# Side-chain swaps in a minibinder against bacterial carbonic anhydrase

This site on a bacterial carbonic anhydrase posed a mixed chemical problem. Its loops exposed backbone groups beside hydrophobic side chains, with charges of both signs nearby, so a binder had to cover nonpolar surface while finding partners for polar groups. All structures and binding effects described here were computed, and none of the binders was made or assayed.

Target sequence: MANIHLTRTSWNQERPHTLVIACSDGRLQENLDDFLEHGLGITHYDRLYAPGGGGALVSSGVELLRPDQYRRECRFLLAAHGIQDLYLIFHGPAEDGPEEAVCGDYRRKLPRATLAGLRQRQAQDADELKGVDWGTAVRVHTYRCEVTGDDRIQFVEL

Starting binder sequence: GDILLKTFLKLFKKLENSPKSKTPEGKKVLHKAKRVLQDYDPDFPEHRRSMKKLIKMMIKLLS

A model of the two together, with the target as the first chain:
Amino acid sequence: MANIHLTRTSWNQERPHTLVIACSDGRLQENLDDFLEHGLGITHYDRLYAPGGGGALVSSGVELLRPDQYRRECRFLLAAHGIQDLYLIFHGPAEDGPEEAVCGDYRRKLPRATLAGLRQRQAQDADELKGVDWGTAVRVHTYRCEVTGDDRIQFVEL
Amino acid sequence: GDILLKTFLKLFKKLENSPKSKTPEGKKVLHKAKRVLQDYDPDFPEHRRSMKKLIKMMIKLLS
């Protein structure tokens, strides 16, 4: 059939019990997949991508209502799919990394912050999210996807 | 100085001291207020707009 693509893999109808919330920045998609599969052994997961990743779930001087919406979606998935592990992924440069890797969502929220300031705010946001009552017994894991000075990618726990 | 900030701080304190601060909505509004205040830079219009929106939210909750 023209214009049809049949995948090489079969449908896996088993629901995953992991939810990954990561930044919509597509430049990091392959690196995220590498981390999940080869770093954590996770090949089957729910995903919810948003600008700022975990930062989309936290109120700021710019986004007053967006966090309410994203937290509602997250809670729905946690309950409906029996999620046991929630991964909240941020991104930006490592200390030696390029300015081009700065998360656009964080830069627009804090336009005058230094790189160190943005990194500290992501750590603060991660700490807040670990303390949220998600309505289920979920383990919360927070990471930052960091671009290094060599244009390599590392995932660092927050 | 900054009249917007002064108005915000008055309402924030009033809400903190109100019985409304103990309701689920009051707790949520106060948390948002803390983040707006933490981020506030008067030179950035978007921060001022958020502060104005939150002032309206606090007034409504206190009314």

The 63-residue binder met the target through helix 2, helix 3 and the loop between them. Each variant was built on the current lead, meaning the best design up to that point.

1. K52R changed a binder lysine on helix 3 that had no lasting contact with the target. The swap was predicted to be neutral and was not kept. Arginine found no partner either, and it preserved the charge.

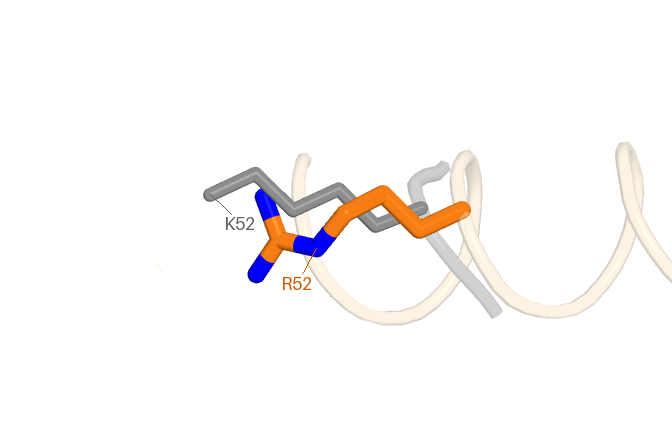
K52R, with the old side chain gray and the new one orange; target residues, blue in close-ups, are too distant to appear here. Throughout, dashed lines are the polar contacts of just the one model drawn; the text counts only contacts that most of the models share.

2. D39Y replaced a helix 2 aspartate that formed a salt bridge with target Arg121, hydrogen-bonded to the target Gly61 backbone and lay against target Gly61 and Leu110. The calculation strongly disfavored it. No reliable binding pose emerged, perhaps because a bulky, neutral ring could not stand in for a compact carboxylate.

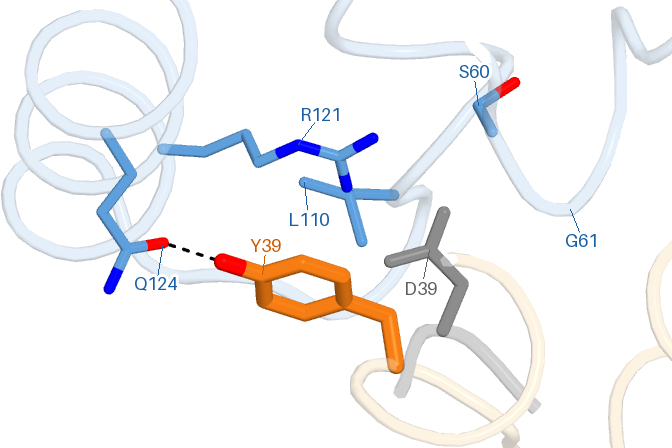
D39Y beside target Gly61, Leu110 and Arg121.

3. K32I and D39F replaced that aspartate together with a helix 2 lysine, which paired with target Asp68 and hydrogen-bonded to target Ser59 and the Leu64 backbone. The variant scored far below the current lead. Its placement was uncertain, plausibly because two charged anchors had become hydrocarbon.

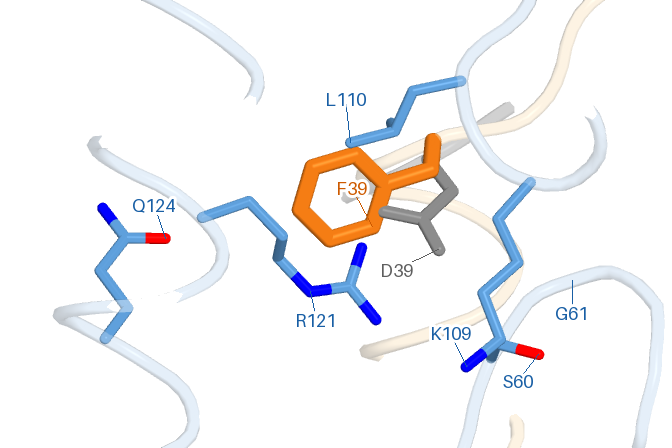
D39F near target Gly61, Leu110 and Arg121.

4. K32L removed the same lysine, while F44W enlarged a loop residue resting on target Pro111 and Arg112. The modelled interaction got weaker. Leucine touched only target Leu64, and tryptophan only target Pro111. Losing the lysine's polar bonds was a likely cost, although neither swap was tried alone.

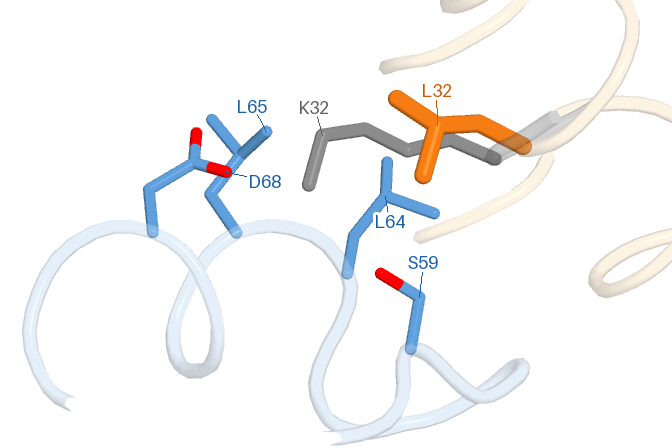
K32L with target Ser59, Leu64 and Asp68.

5. D39Q put a longer, neutral amide in place of the aspartate paired with target Arg121. This was predicted to be highly deleterious. Glutamine kept the hydrogen bond to target Gly61 but lost the salt bridge, and binder Gln38 and His47 lost their hydrogen bonds to the target. Polarity alone was apparently not enough here.

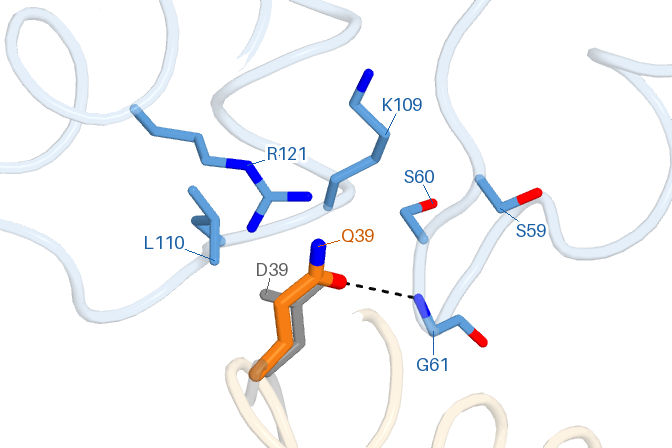
D39Q among target Ser60, Gly61, Leu110 and Arg121.

6. D41F replaced a loop aspartate that formed a salt bridge with target Arg112. The variant was predicted to bind more weakly. The ring lay against the same arginine, which probably repaid only part of the lost charge pairing.

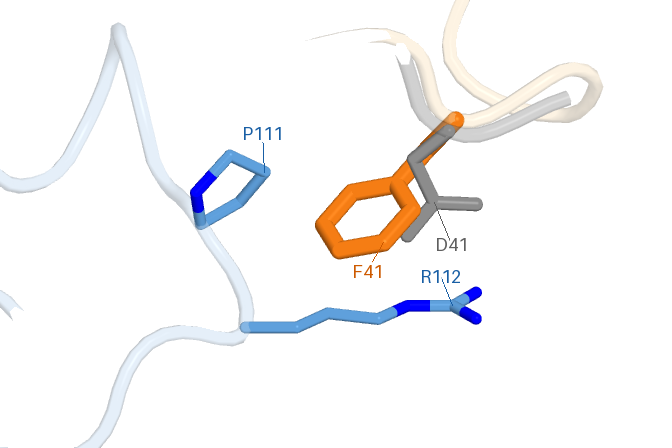
D41F next to target Pro111 and Arg112.

7. S50T and M57F both altered helix 3. The serine hydrogen-bonded to the target Gly61 backbone and touched target Leu64, whereas the methionine had no regular partner. The calculation favored the pair, which became the current lead. Threonine kept the hydrogen bond and fitted against target Gly61, Val62 and Leu64, and phenylalanine also reached that leucine. Added nonpolar contact from either swap or both may have outweighed the losses, which included the salt bridge from binder Lys28 to target Asp68.

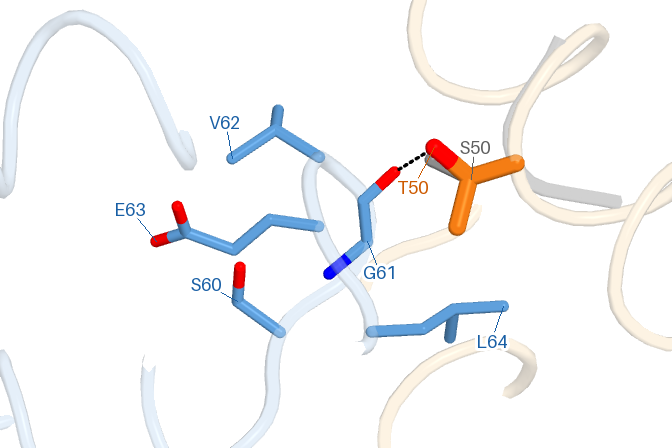
S50T alongside target Gly61, Val62 and Leu64.

8. D39N neutralized the partner of target Arg121, and E46D shortened a helix 3 glutamate lying against target Val62. The modelled interaction became much weaker. Asparagine hydrogen-bonded to the arginine but lost the salt bridge and the bond to target Gly61, while binder Asp46 only grazed the surface. Since asparagine nearly matches aspartate in size, the missing charge was a likely contributor.

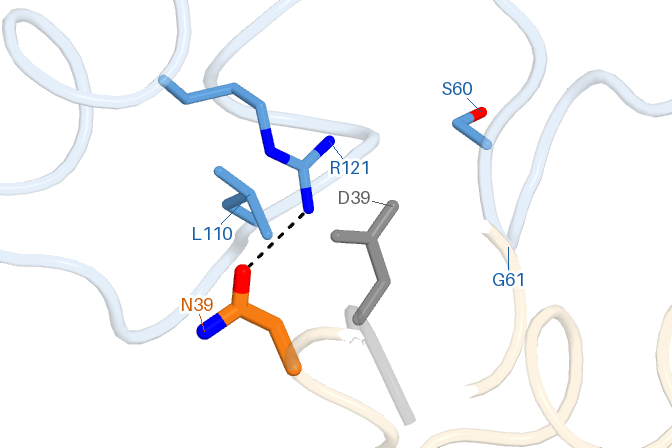
D39N with target Gly61, Leu110 and Arg121.

9. K32Y and F44N replaced the lysine bonded to target Asp68 and the Leu64 backbone, and the ring covering target Pro111. Together they were strongly disfavored by the calculation. No dependable pose was obtained, so contacts could not explain the result.

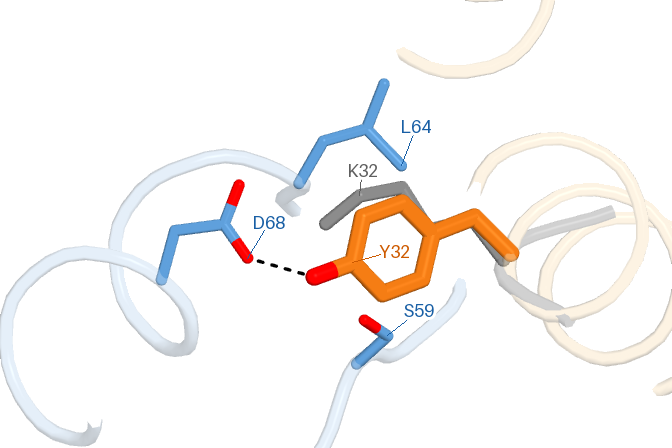
K32Y near target Ser59, Leu64 and Asp68.

10. R35N changed a helix 2 arginine that touched target Ser59 and Gln124 and paired with target Glu128, while sitting near the like charge of target Arg121. Predicted to bind more tightly, this variant became the current lead. Asparagine hydrogen-bonded to target Glu128 and to both the side chain and backbone of target Ser59. The short amide probably relieved repulsion while still satisfying its polar neighbors.

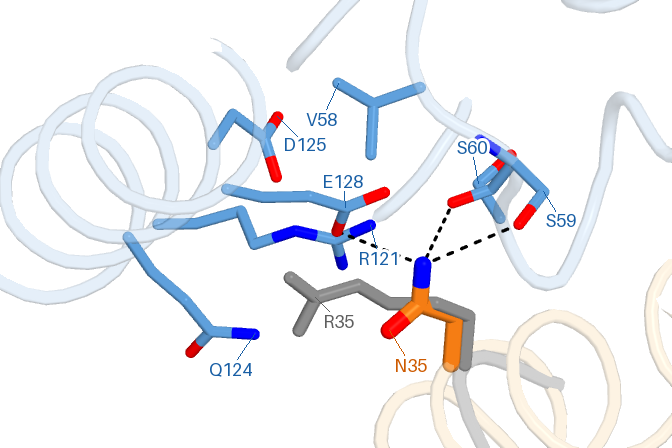
R35N among target Ser59, Arg121 and Glu128.

11. F44M and E46A altered the residues resting on target Pro111 and Val62, respectively. The variant scored below the current lead. Methionine still covered the proline, but alanine hardly reached the valine, and binder Asn35 lost part of its hold on target Ser59. Thinner packing may have been responsible.

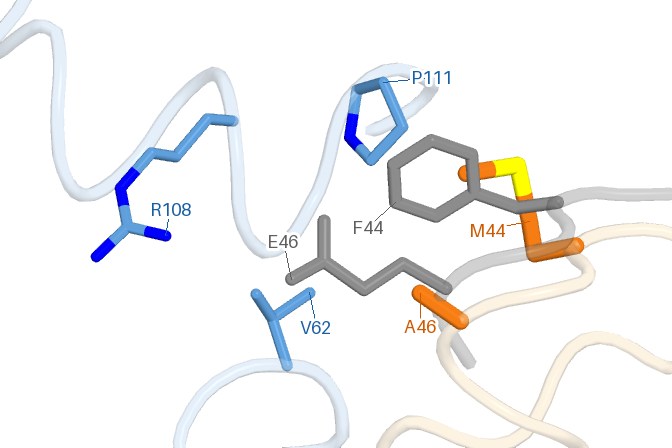
F44M and E46A with target Val62, Arg108 and Pro111.

12. D39T removed the carboxylate facing target Arg121, and H47Q replaced a helix 3 histidine that touched target Gly61 and hydrogen-bonded to the target Lys109 backbone. Predicted binding was much weaker. Both new residues kept some packing but none of the polar bonds, and binder Asn35 let go of target Ser59. The polar network appeared to have loosened across both helices.

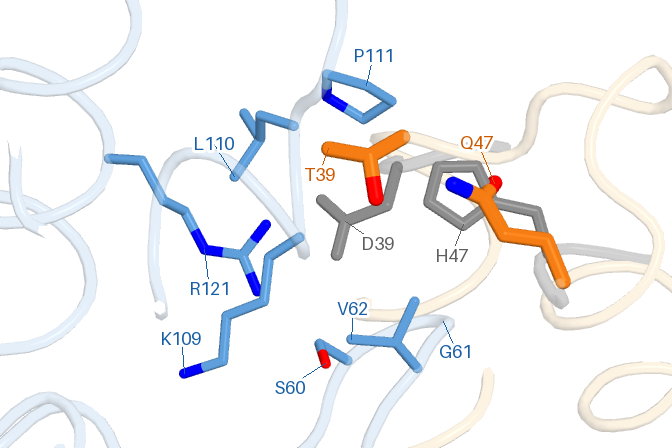
D39T and H47Q beside target Gly61, Lys109, Leu110 and Arg121.

13. V36D changed a helix 2 valine that skimmed target Ser60, Gly61 and Leu64, while D39Y replaced the partner of target Arg121. The combination was predicted to be severely deleterious. Tyrosine lay against the arginine and hydrogen-bonded to target Asp125, but the new aspartate made no salt bridge. An acid one turn away seemingly could not take over the job.

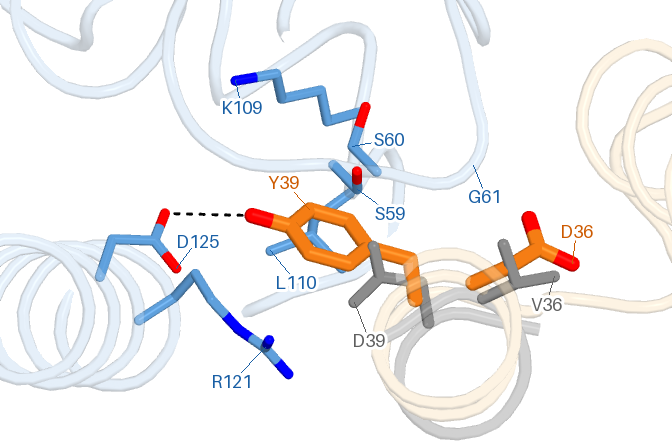
V36D and D39Y near target Ser60, Gly61, Arg121 and Asp125.

14. D39A and F57L trimmed the aspartate linking target Gly61 and Arg121, and the ring that by now covered target Leu64 and Leu65. This variant scored far below the current lead. Alanine made only glancing contact and leucine had no stable partner, so both may have been too short.

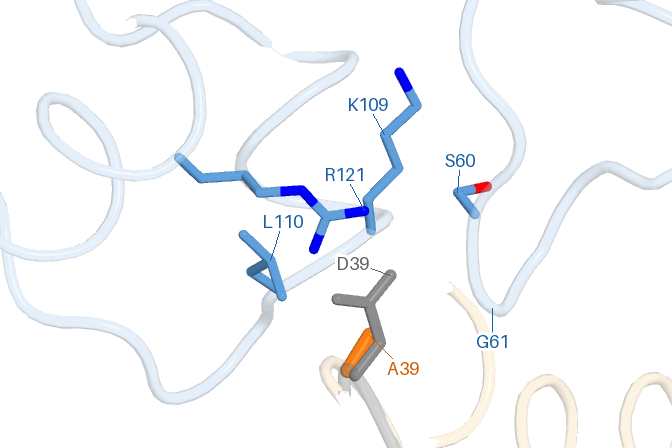
D39A with target Gly61, Lys109, Leu110 and Arg121.

15. D39F and F57Y put a ring opposite target Arg121 and added a hydroxyl to the ring on target Leu64 and Leu65. The modelled interaction weakened sharply. Binder Phe39 packed broadly, from target Ser60 and Gly61 across to Arg121, while binder Tyr57 kept only target Leu64. Broad packing apparently did not make up for the aspartate's polar bonds.

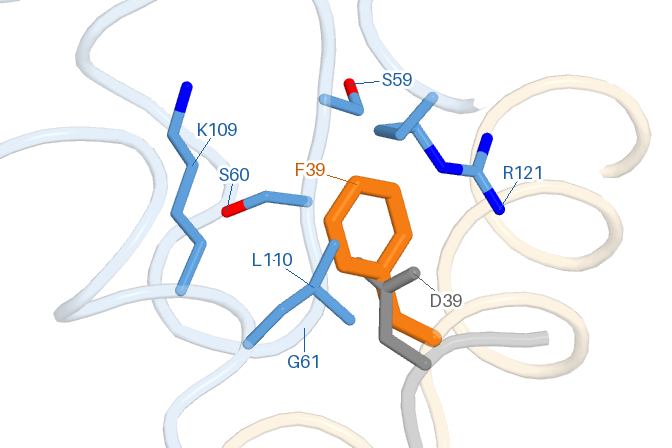
D39F among target Ser60, Gly61, Lys109, Leu110 and Arg121.

16. H47F replaced the histidine bonded to the target Lys109 backbone, and F57Y again altered the ring on target Leu64 and Leu65. The calculation disfavored this pair. Tyrosine kept both leucines, while phenylalanine met target Gly61, Val62 and Pro111 without the backbone bond. Binder Asn35 and Gln38 also lost hydrogen bonds, suggesting a poor trade of polar contact for packing.

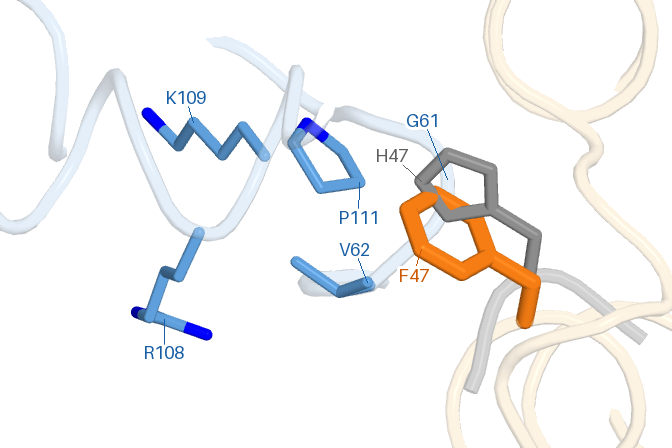
H47F beside target Gly61, Val62, Lys109 and Pro111.

17. F44I changed the loop ring on target Pro111, and L54I changed a helix 3 leucine that just brushed target Leu64. The swaps were predicted to be beneficial, and both entered the current lead. Binder Ile44 touched target Arg112 as well as the proline, while binder Ile54 stayed marginal. The branched side chain may have fitted the target loop better, although the two effects were not separated.

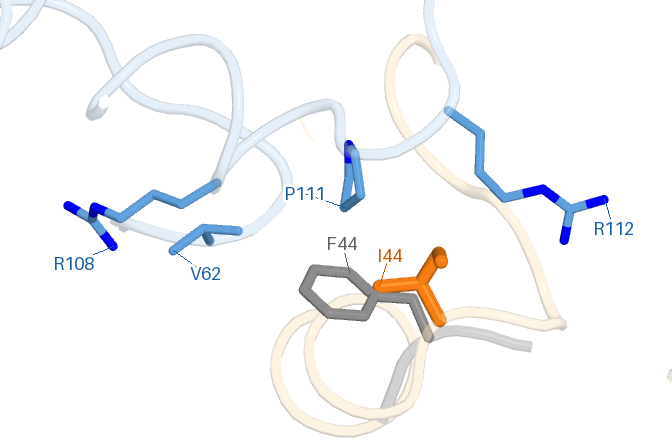
F44I with target Val62, Pro111 and Arg112.

18. T50H replaced the threonine that hydrogen-bonded to the target Gly61 backbone and sat against target Gly61 and Leu64. The variant was predicted to bind far more weakly. Histidine kept those contacts and added target Val62, so its own contacts did not explain the drop. Binder Asn35, Asp39 and Ile44 each lost some contact, hinting that the larger ring shifted the interface.

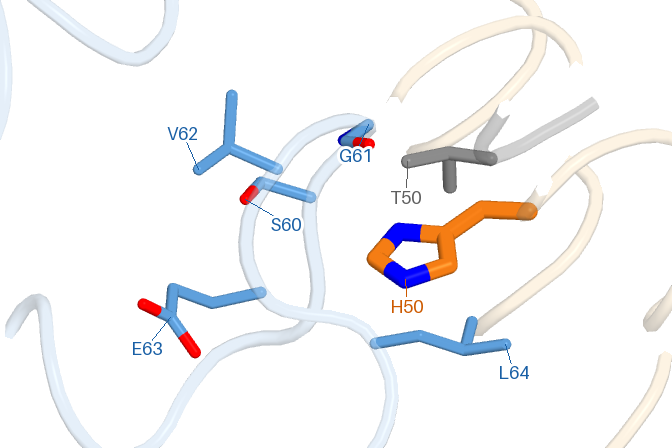
T50H alongside target Gly61, Val62 and Leu64.

The best design overall was variant 17, which carried R35N, F44I, S50T, L54I and M57F and scored far above the starting binder in the calculation.

Final binder sequence: GDILLKTFLKLFKKLENSPKSKTPEGKKVLHKAKNVLQDYDPDIPEHRRTMKKIIKFMIKLLS

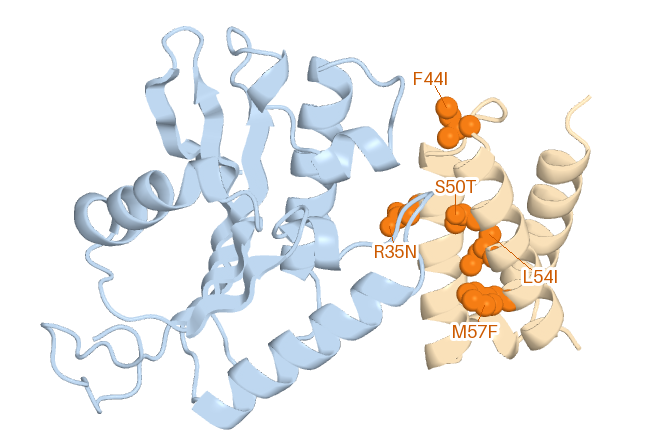
The final complex, with the target pale blue, the binder pale orange and the side chains that differ from the start as orange spheres.

Above all, the predictions favored aspartate at binder position 39, linking target Arg121 to the target Gly61 backbone. Every variant that replaced it fared much worse, including the single swaps to glutamine and tyrosine. On the same helix, they preferred asparagine to arginine at position 35, close to that same target arginine. They also favored an acid at position 41 for target Arg112. Paired swaps gave less direct support for keeping binder Lys32 opposite target Asp68, binder Glu46 on target Val62 and binder His47 at the target Lys109 backbone.

Around these polar contacts, the favored binder had threonine at position 50 against target Gly61, isoleucine at 44 on target Pro111 and Arg112, and phenylalanine at 57 over target Leu64 and Leu65, though each arrived with a second swap. The predictions argued against a bulky histidine at position 50, and against giving up a well-placed salt bridge or backbone hydrogen bond for extra hydrophobic contact.